# Shaping a nanobody against a Bacillus sporulation protein

The target is a sporulation protein from Bacillus sp. HMF5848, or possibly one domain of it. Its site lies almost entirely on β-strands, where hydrophobic side chains sit among charged ones.

Target sequence: MMLWNYMSFSKIGTARVDLILPKDTYSPGDIIKGYYFIVGGARKQQVNRIESDFILFNQTEGTKKVIDFTTILTSKMITSAEENTFPFAFKIPFDIPFSSNDVSYYFHTRIAFHKGIESKDQDSIIIV

Starting nanobody: QVQLVESGGGVVQAGGSLRLSCAASGSIDGMSRMAWYRQAPGNVRRLVAAIDLADDRTNYEDSVRGRFTISRDNAENTVSLQMNSLKPEDTAIYYCNVIYFGENSFDLEESWGQGTQVTVSS

The predicted pose of the binder on its target:
């Protein structure tokens, strides 16, 4: 029964955000529909913003670039350990390269609370 | 960590104008966007305007569209918020914000200025 690793991942008292996508493979021009899953931390907090950036990493050049992003602005109060969801929708641009050994894509998600406390999540996808 | 230096806040009569300016310190390598947020008394901090640092694409809150203009000035790491036709409802603390990649990191980081007060009197 070794669940201490899970406790380490989800820092006691810190809210958590997870972007849930229906699949991991998409094409340029697709519309992704998923959701954010949020679990409240030790104290009630007001969510002010949930933001996901779509990032291209070029391994050969060692460069990262934000291609586009999406933002939810809210004033929803989330109480301790409360589970909430928010909708996620994102249109993949038409004019991006396919995934390859040199090009990879991921979403970087941040949740910002009233006091500036943040939690982060990353989700890789493949563009074919 | 990126440092932000704000200027331009103050007191103005309704219908007047103010120009806010925000400079980011250090390298902009990996920066995604800069933005202005505002916080009125008793309210949460809300986005006012943002500019994408790669292509100058802009985004505005509906209540300021047509009155406020965000732009990157000639210093490249500096953005301005021209605020015209100011209303008492625009009274707030205005905060500059930047999104950038952390050094040797796949994570985006966020920095805030200290805020500058804008007061619009009737």
């Amino acid at each position: 029964m070794m669940l201490w690793n899970y406790m380490s991942f989800s820092k006691i008292g810190t809210a958590r955000v997870d972007l849930i996508l229906p699949k991991d493979t998409y094409s340029p021009g697709d519309i992704i529909k998923g959701y954010y899953f949020i679990v409240g931390g030790a104290r009630k907090q007001q969510v002010n913003r949930i933001e996901s950036d779509f990032i291209l990493f070029n391994q050969t050049e060692g460069t990262k670039k934000v291609i586009d992003f999406t933002t939810i602005l809210t004033s929803k109060m989330i109480t301790s350990a409360e589970e909430n969801t928010f909708p996620f929708a994102f249109k993949i641009p038409f004019d991006i390269p396919f995934s390859s050994n040199d090009v990879s894509y991921y979403f970087h998600t941040r949740i910002a609370f009233h006091k500036g406390i943040e939690s982060k999540d990353q989700d890789s996808i493949i563009i074919v | 960590q990126v440092q932000l230096v704000e200027s331009g806040g103050g007191v103005v009569q309704a219908g007047g104008s103010l120009r806010l300016s925000c400079a980011a310190s250090g390298s902009i390598d990996g920066m995604s966007r800069m933005a202005w947020y505002r916080q009125a008394p008793g309210n949460v901090r809300r986005l006012v305007a943002a500019i994408d640092l790669a292509d100058d694409r802009t985004n505005y809150e509906d209540s300021v569209r047509g009155r406020f203009t965000i732009s990157r000035d000639n210093a490249e790491n500096t953005v301005s918020l021209q605020m015209n036709s100011l209303k008492p409802e625009d009274t707030a603390i205005y905060y500059c914000n930047v999104i950038y990649f952390g050094e040797n990191s796949f994570d985006l980081e966020e920095s805030w200025g200290q805020g500058t007060q804008v007061t619009v009197s009737s």

All structures and outcomes here come from computational prediction, and none is measured. Numbering runs sequentially along each chain rather than by an antibody scheme.

The binder's third loop, CDR3, supplies most of the starting contacts. Its F101, F106 and L108 cover a patch around target I55, F57 and V66, while its E110 pairs with target R49 and R110. From CDR1, binder R33 forms salt bridges with target E51 and D53. Each trial alters the working design, the best so far, and is compared with it.

## CDR3 and the hydrophobic patch

Trial 1 makes the change L108→I. Next to the working design, this variant is predicted to bind far worse. The leucine rests against target D53, I55, V66 and H108, and its backbone hydrogen-bonds to target H108 and K120. With isoleucine, the binder cannot be placed reliably. The two residues are the same size, so branching next to the backbone may be the difficulty. Leucine stays.

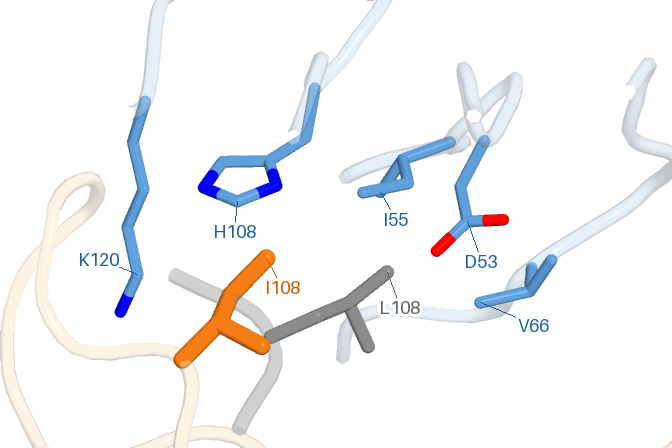
L108→I beside target D53, I55, V66, H108 and K120, with the old side chain gray, the new one orange and target residues blue. Here and below, any dashes link polar atoms that lie close in one sampled model; only those that persist from model to model count as bonds in the text.

Trial 2 introduces F101→W/S105→F/F106→Y/L108→I, and the complex is expected to be far less stable. Beforehand, binder F101 lies against target I55, K64 and V66, binder F106 meets target F57, K64 and Y106, and the backbone of binder S105 bonds to target K64. No dependable complex emerges afterward. The isoleucine alone could account for that, so the larger aromatics cannot be judged.

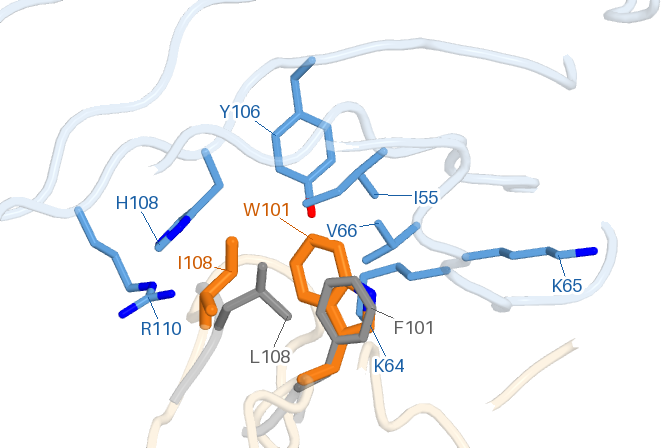
L108→I and F101→W, overlaid on the earlier pose, near target I55, K64, V66 and H108.

In trial 3, S32→L/A54→V/F106→L/E109→Y is a large predicted loss for binding. Binder S32 contacts target V66, while binder A54 and E109 only graze target K65 and K120, respectively. All three grow as position 106 loses its ring. Crowding is possible, but the variant's placement is too uncertain to show it.

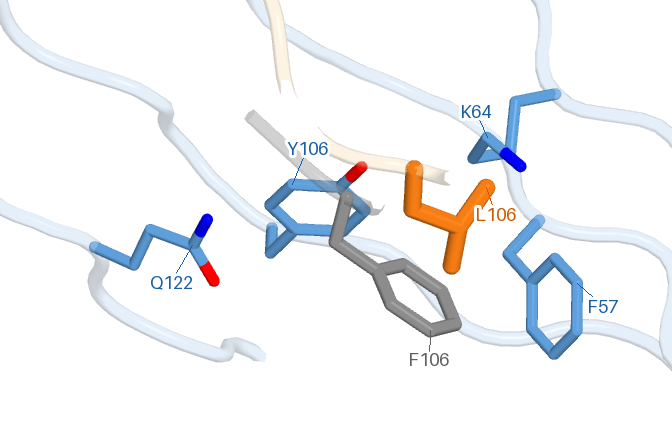
F106→L, overlaid on the earlier pose, with target F57, K64, Y106 and Q122.

Trial 4 tests I99→F/F101→R/F106→Q/D107→S, which is modelled to bind far more weakly than the working design. Binder I99 only skims target R110, but binder D107 hydrogen-bonds to target H108 and Q122. Shortening this aspartate and making both phenylalanines polar plausibly sacrifices hydrogen bonds and nonpolar packing together, though no reliable structure confirms it.

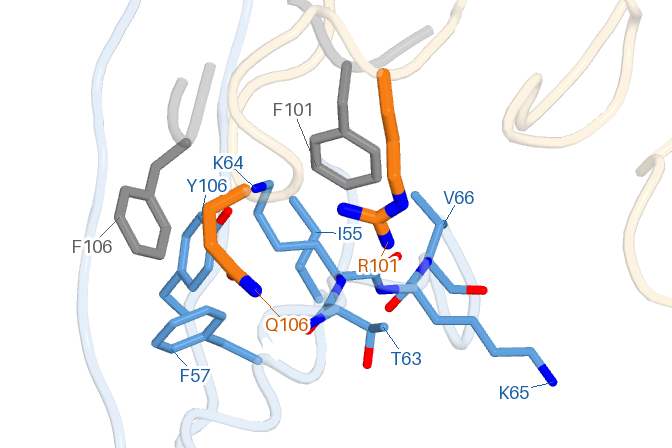
F106→Q and F101→R, overlaid on the earlier pose, near target I55, F57, K64 and Y106.

## CDR1 and its neighbouring loops

If the binder acquires R33→S/L108→F, as in trial 5, the complex is predicted to be much less stable. Serine cannot replace the arginine's salt bridges to target E51 and D53, and phenylalanine may fit poorly in the leucine's place beside target I55. The new contacts are unresolved, and either change could be responsible.

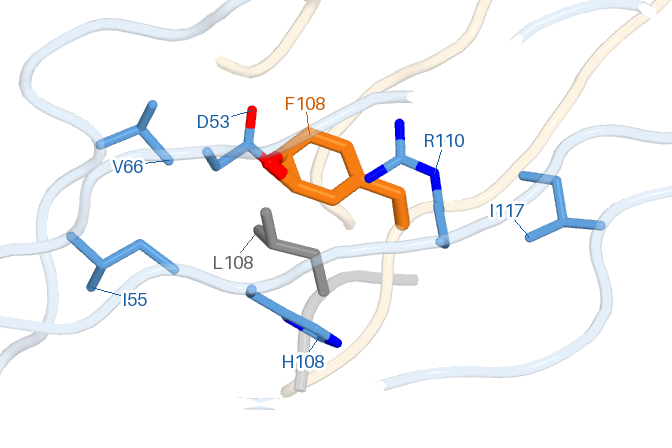
L108→F among target D53, I55, V66, H108, R110 and I117.

In trial 6, S32→E/I99→Y/F101→E/F106→L is a large computed loss for binding. Binder positions 32 and 101 both contact the nonpolar target V66, and burying glutamates there would probably be costly. Without a trustworthy placement, that cost cannot be separated from the ring added at 99 or removed at 106.

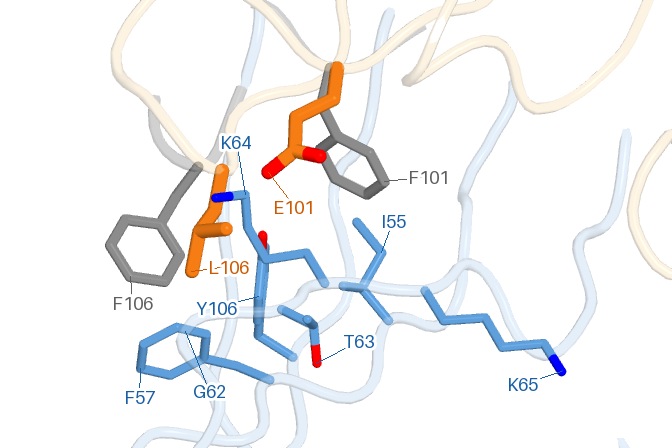
F106→L and F101→E, overlaid on the earlier pose, near target I55, F57, K64 and Y106.

The trial 7 variant, S32→T/R33→S/R57→S/F101→L, is predicted to bind far worse than the working design, which is still the starting sequence. It removes the charge facing target E51 and D53, alters two side chains beside target V66, and shortens a CDR2 arginine that brushes target I67 and D68. Lost salt bridges may contribute, but the binder's position is again uncertain.

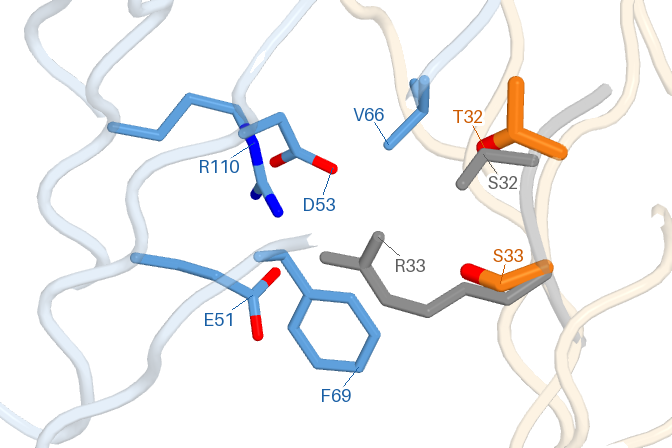
R33→S and S32→T, overlaid on the earlier pose, with target E51, D53, V66, F69 and R110.

With I28→T in trial 8, the complex is expected to be more stable. Neither residue makes a steady contact with the target, and elsewhere binder V44 loses its contact with target N48. The contacts do not explain the gain. T28 enters the working design.

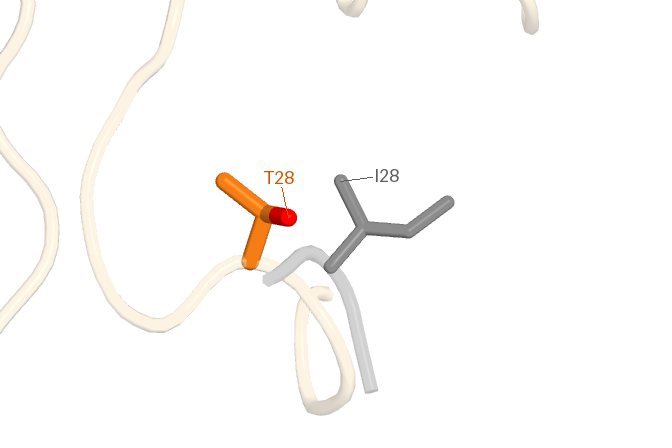
I28→T, with the old binder overlaid on the new pose and no target residue near enough to draw.

## CDR2 and CDR3 along the target's strands

In trial 9, F101→L/S105→G is a large predicted loss for binding. By now binder S105 only brushes target K64, whereas binder F101 still covers target I55, K64 and V66. Leucine may cover that surface less well, and glycine may loosen the loop. No credible complex is available to distinguish these explanations.

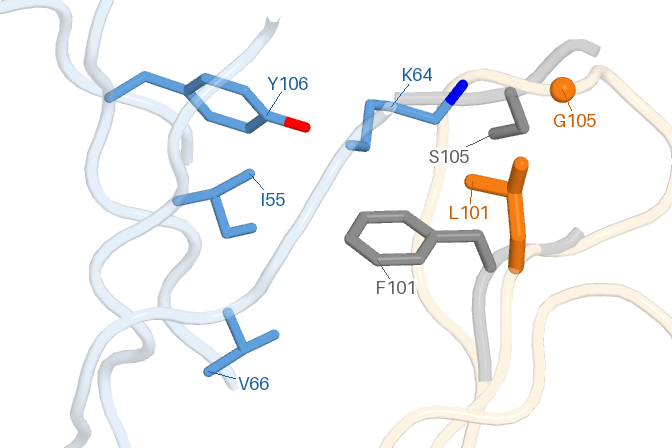
F101→L and S105→G, overlaid on the earlier pose, beside target I55, K64, V66 and Y106.

Trial 10 makes R57→K, and the variant is predicted to bind about as well as the working design. The arginine now hydrogen-bonds to the backbone of target I67, while lysine finds no lasting partner. That bond therefore seems to contribute little. The change is not carried forward.

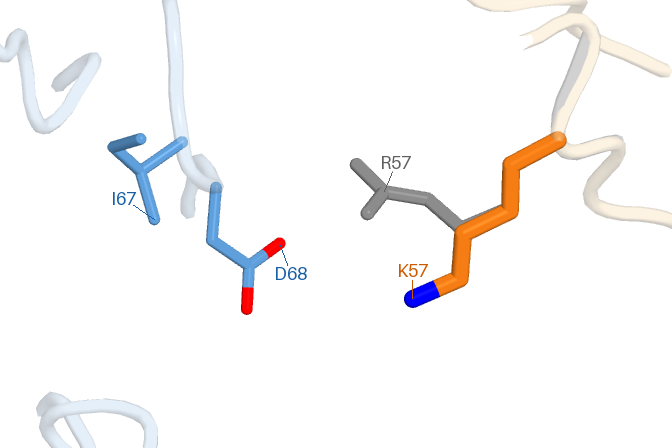
R57→K near target I67 and D68.

Given I99→M in trial 11, the complex is modelled as far less stable. Isoleucine lightly touches target E51 and R110, and methionine settles against the latter. Binder A54 gains contact with target K65, but binder D107 loses its hydrogen bond to target H108. That loss may outweigh the added packing, and the change is set aside.

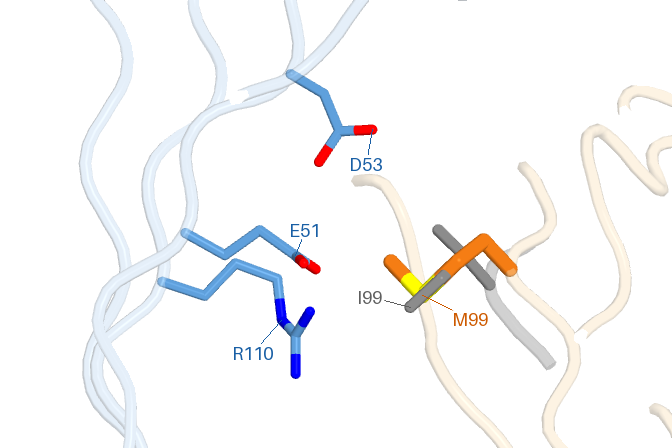
I99→M beside target E51, D53 and R110.

In trial 12, D52→I/F106→L is a predicted gain for binding. Binder D52 scarcely reaches target K65 and V66, whereas isoleucine lies against target D68 and F69. Binder L106 keeps the ring's packing partners, target F57, K64 and Y106, but loses a backbone bond to target Q122. Binder S32, Y37 and A50 gain contacts with target V66, R49 and F69, respectively, while binder E110 gives up its salt bridge to target R110 and its unfavorable proximity to target E118.

Replacing an acid with a hydrophobic residue beside target D68 and F69 is a plausible benefit, although neither change is tested alone. Both are kept.

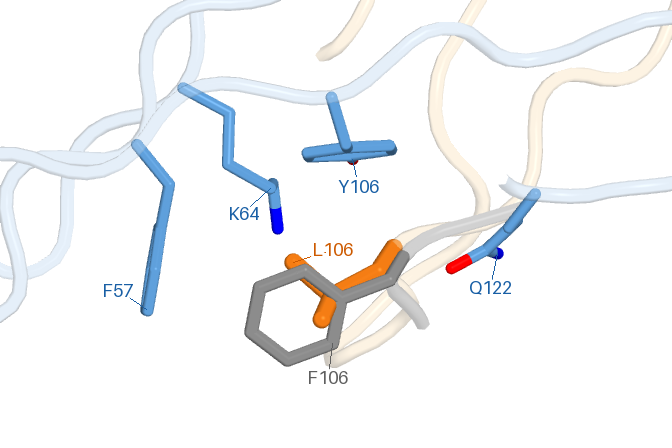
F106→L with target F57, K64, Y106 and Q122.

Trial 13 tests L106→I/L108→P, which is predicted to bind about as well as the working design. Binder I106 makes only glancing contacts. Proline still meets target I55 and H108 but loses the leucine's other packing and its backbone bonds, and binder D107 no longer bonds to target H108. New contacts may compensate: binder S32 bonds to the backbone of target V66, and binder V44 reaches target N48 and S75. Both leucines stay.

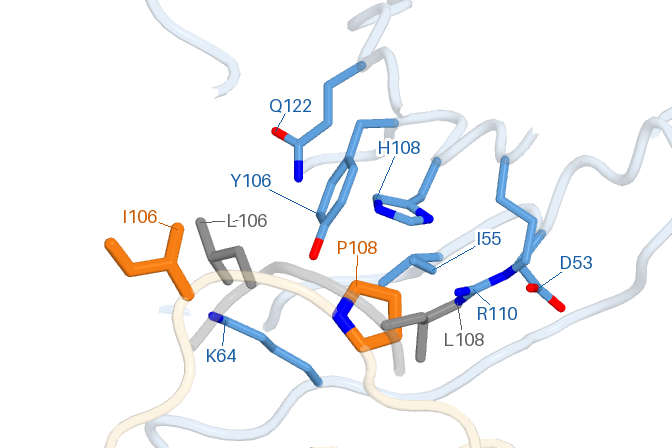
L108→P and L106→I near target I55, K64, Y106, H108 and Q122.

## The patch and its charged border

Once the binder acquires D29→E/S32→A/R57→K/I99→M in trial 14, the complex is expected to be more stable. Binder position 29 still has no steady contact, and A32 preserves the contact with target V66. Binder K57 retains the salt bridge that arginine now makes with target D68, though not the bond to target I67. Binder M99 leans on target R110, binder I52 extends to target V66, and binder L108 loses contact with target H108.

All four changes are kept, and none can be credited separately. Methionine alone is a large predicted loss in trial 11, so its effect appears to depend on the surrounding sequence.

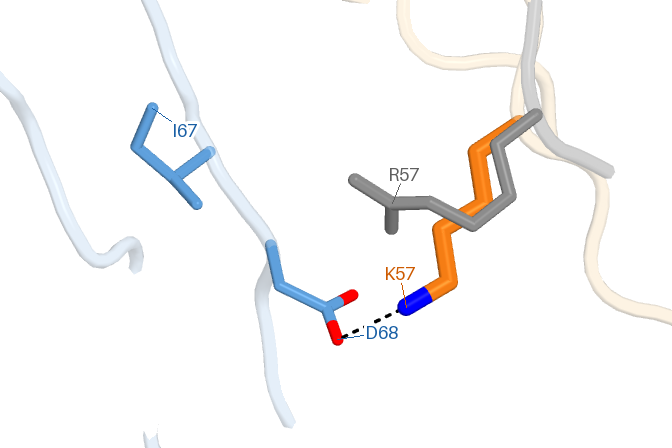
R57→K alongside target I67 and D68.

In trial 15, A54→S/F101→W/N104→G/E110→D is a predicted loss for binding. Binder S54 adds a hydrogen bond to the backbone of target V66, binder D110 keeps the salt bridge to target R49, and position 104 has no steady contact either way. Tryptophan meets target K65 in place of V66, and binder L108 also leaves that valine. Poorer coverage of it may explain the result. The working design is unchanged.

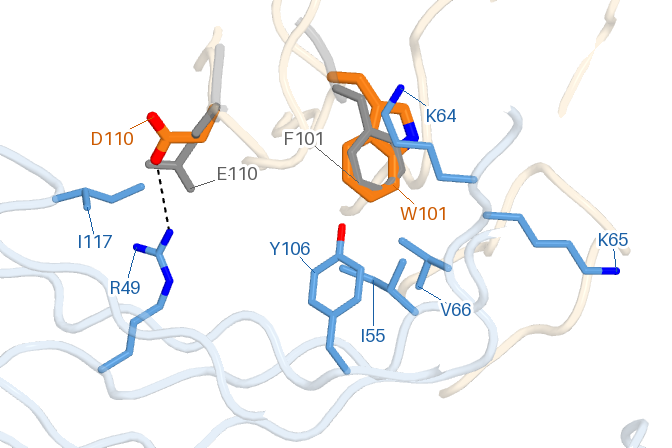
F101→W and E110→D with target R49, I55, K64, K65, V66 and I117.

Trial 16 makes A50→F/F101→D, and the variant is predicted to bind far worse than the working design. Binder F50 contacts target F69 as alanine does, but binder I52 loses its contact there. Binder D101 forms a salt bridge with target K64 while abandoning target I55 and V66. The new charge pair apparently cannot repay the lost packing, and neither change is kept.

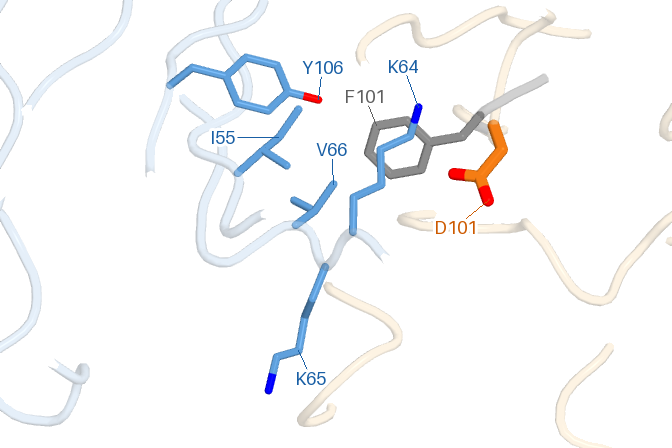
F101→D beside target I55, K64, K65, V66 and Y106.

## The whole interface

The best design comes from trial 14 and carries I28→T/D29→E/S32→A/D52→I/R57→K/I99→M/F106→L. It is predicted to bind far better than the start, with a confidently modelled interface.

Final nanobody: QVQLVESGGGVVQAGGSLRLSCAASGSTEGMARMAWYRQAPGNVRRLVAAIILADDKTNYEDSVRGRFTISRDNAENTVSLQMNSLKPEDTAIYYCNVMYFGENSLDLEESWGQGTQVTVSS

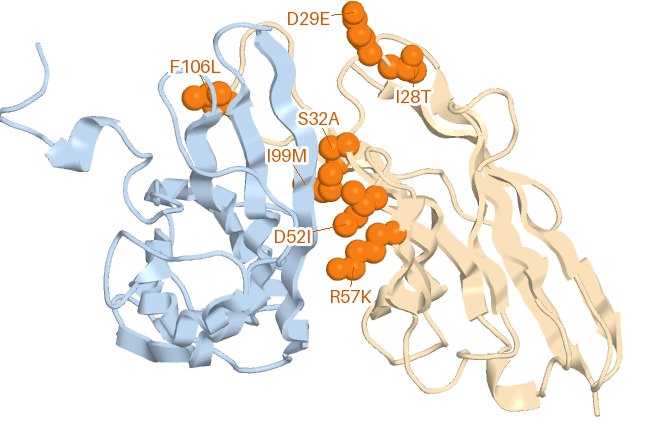
The final complex, with the target pale blue, the binder pale orange and side chains that differ from the start as orange spheres.

The predictions favor hydrophobic cover for target I55, F57, V66 and F69, supplied by binder F101, L106 and L108 together with A32, A50 and I52. Around these, they favor complementary polar groups: binder R33 for target E51 and D53, a basic residue at binder 57 for target D68, binder D107 for target H108 and Q122, and acids at binder 109 and 110 for target K120 and R49. Binder T28 is favored without any steady contact.

The predictions discourage isoleucine at binder 108, at least in the starting sequence, and support methionine at 99 only alongside other changes. Every variant that replaces binder F101 or R33 also fares worse. Neither is changed alone, but the cautious choice is to keep the phenyl ring over the hydrophobic patch and the arginine against the target's two acids.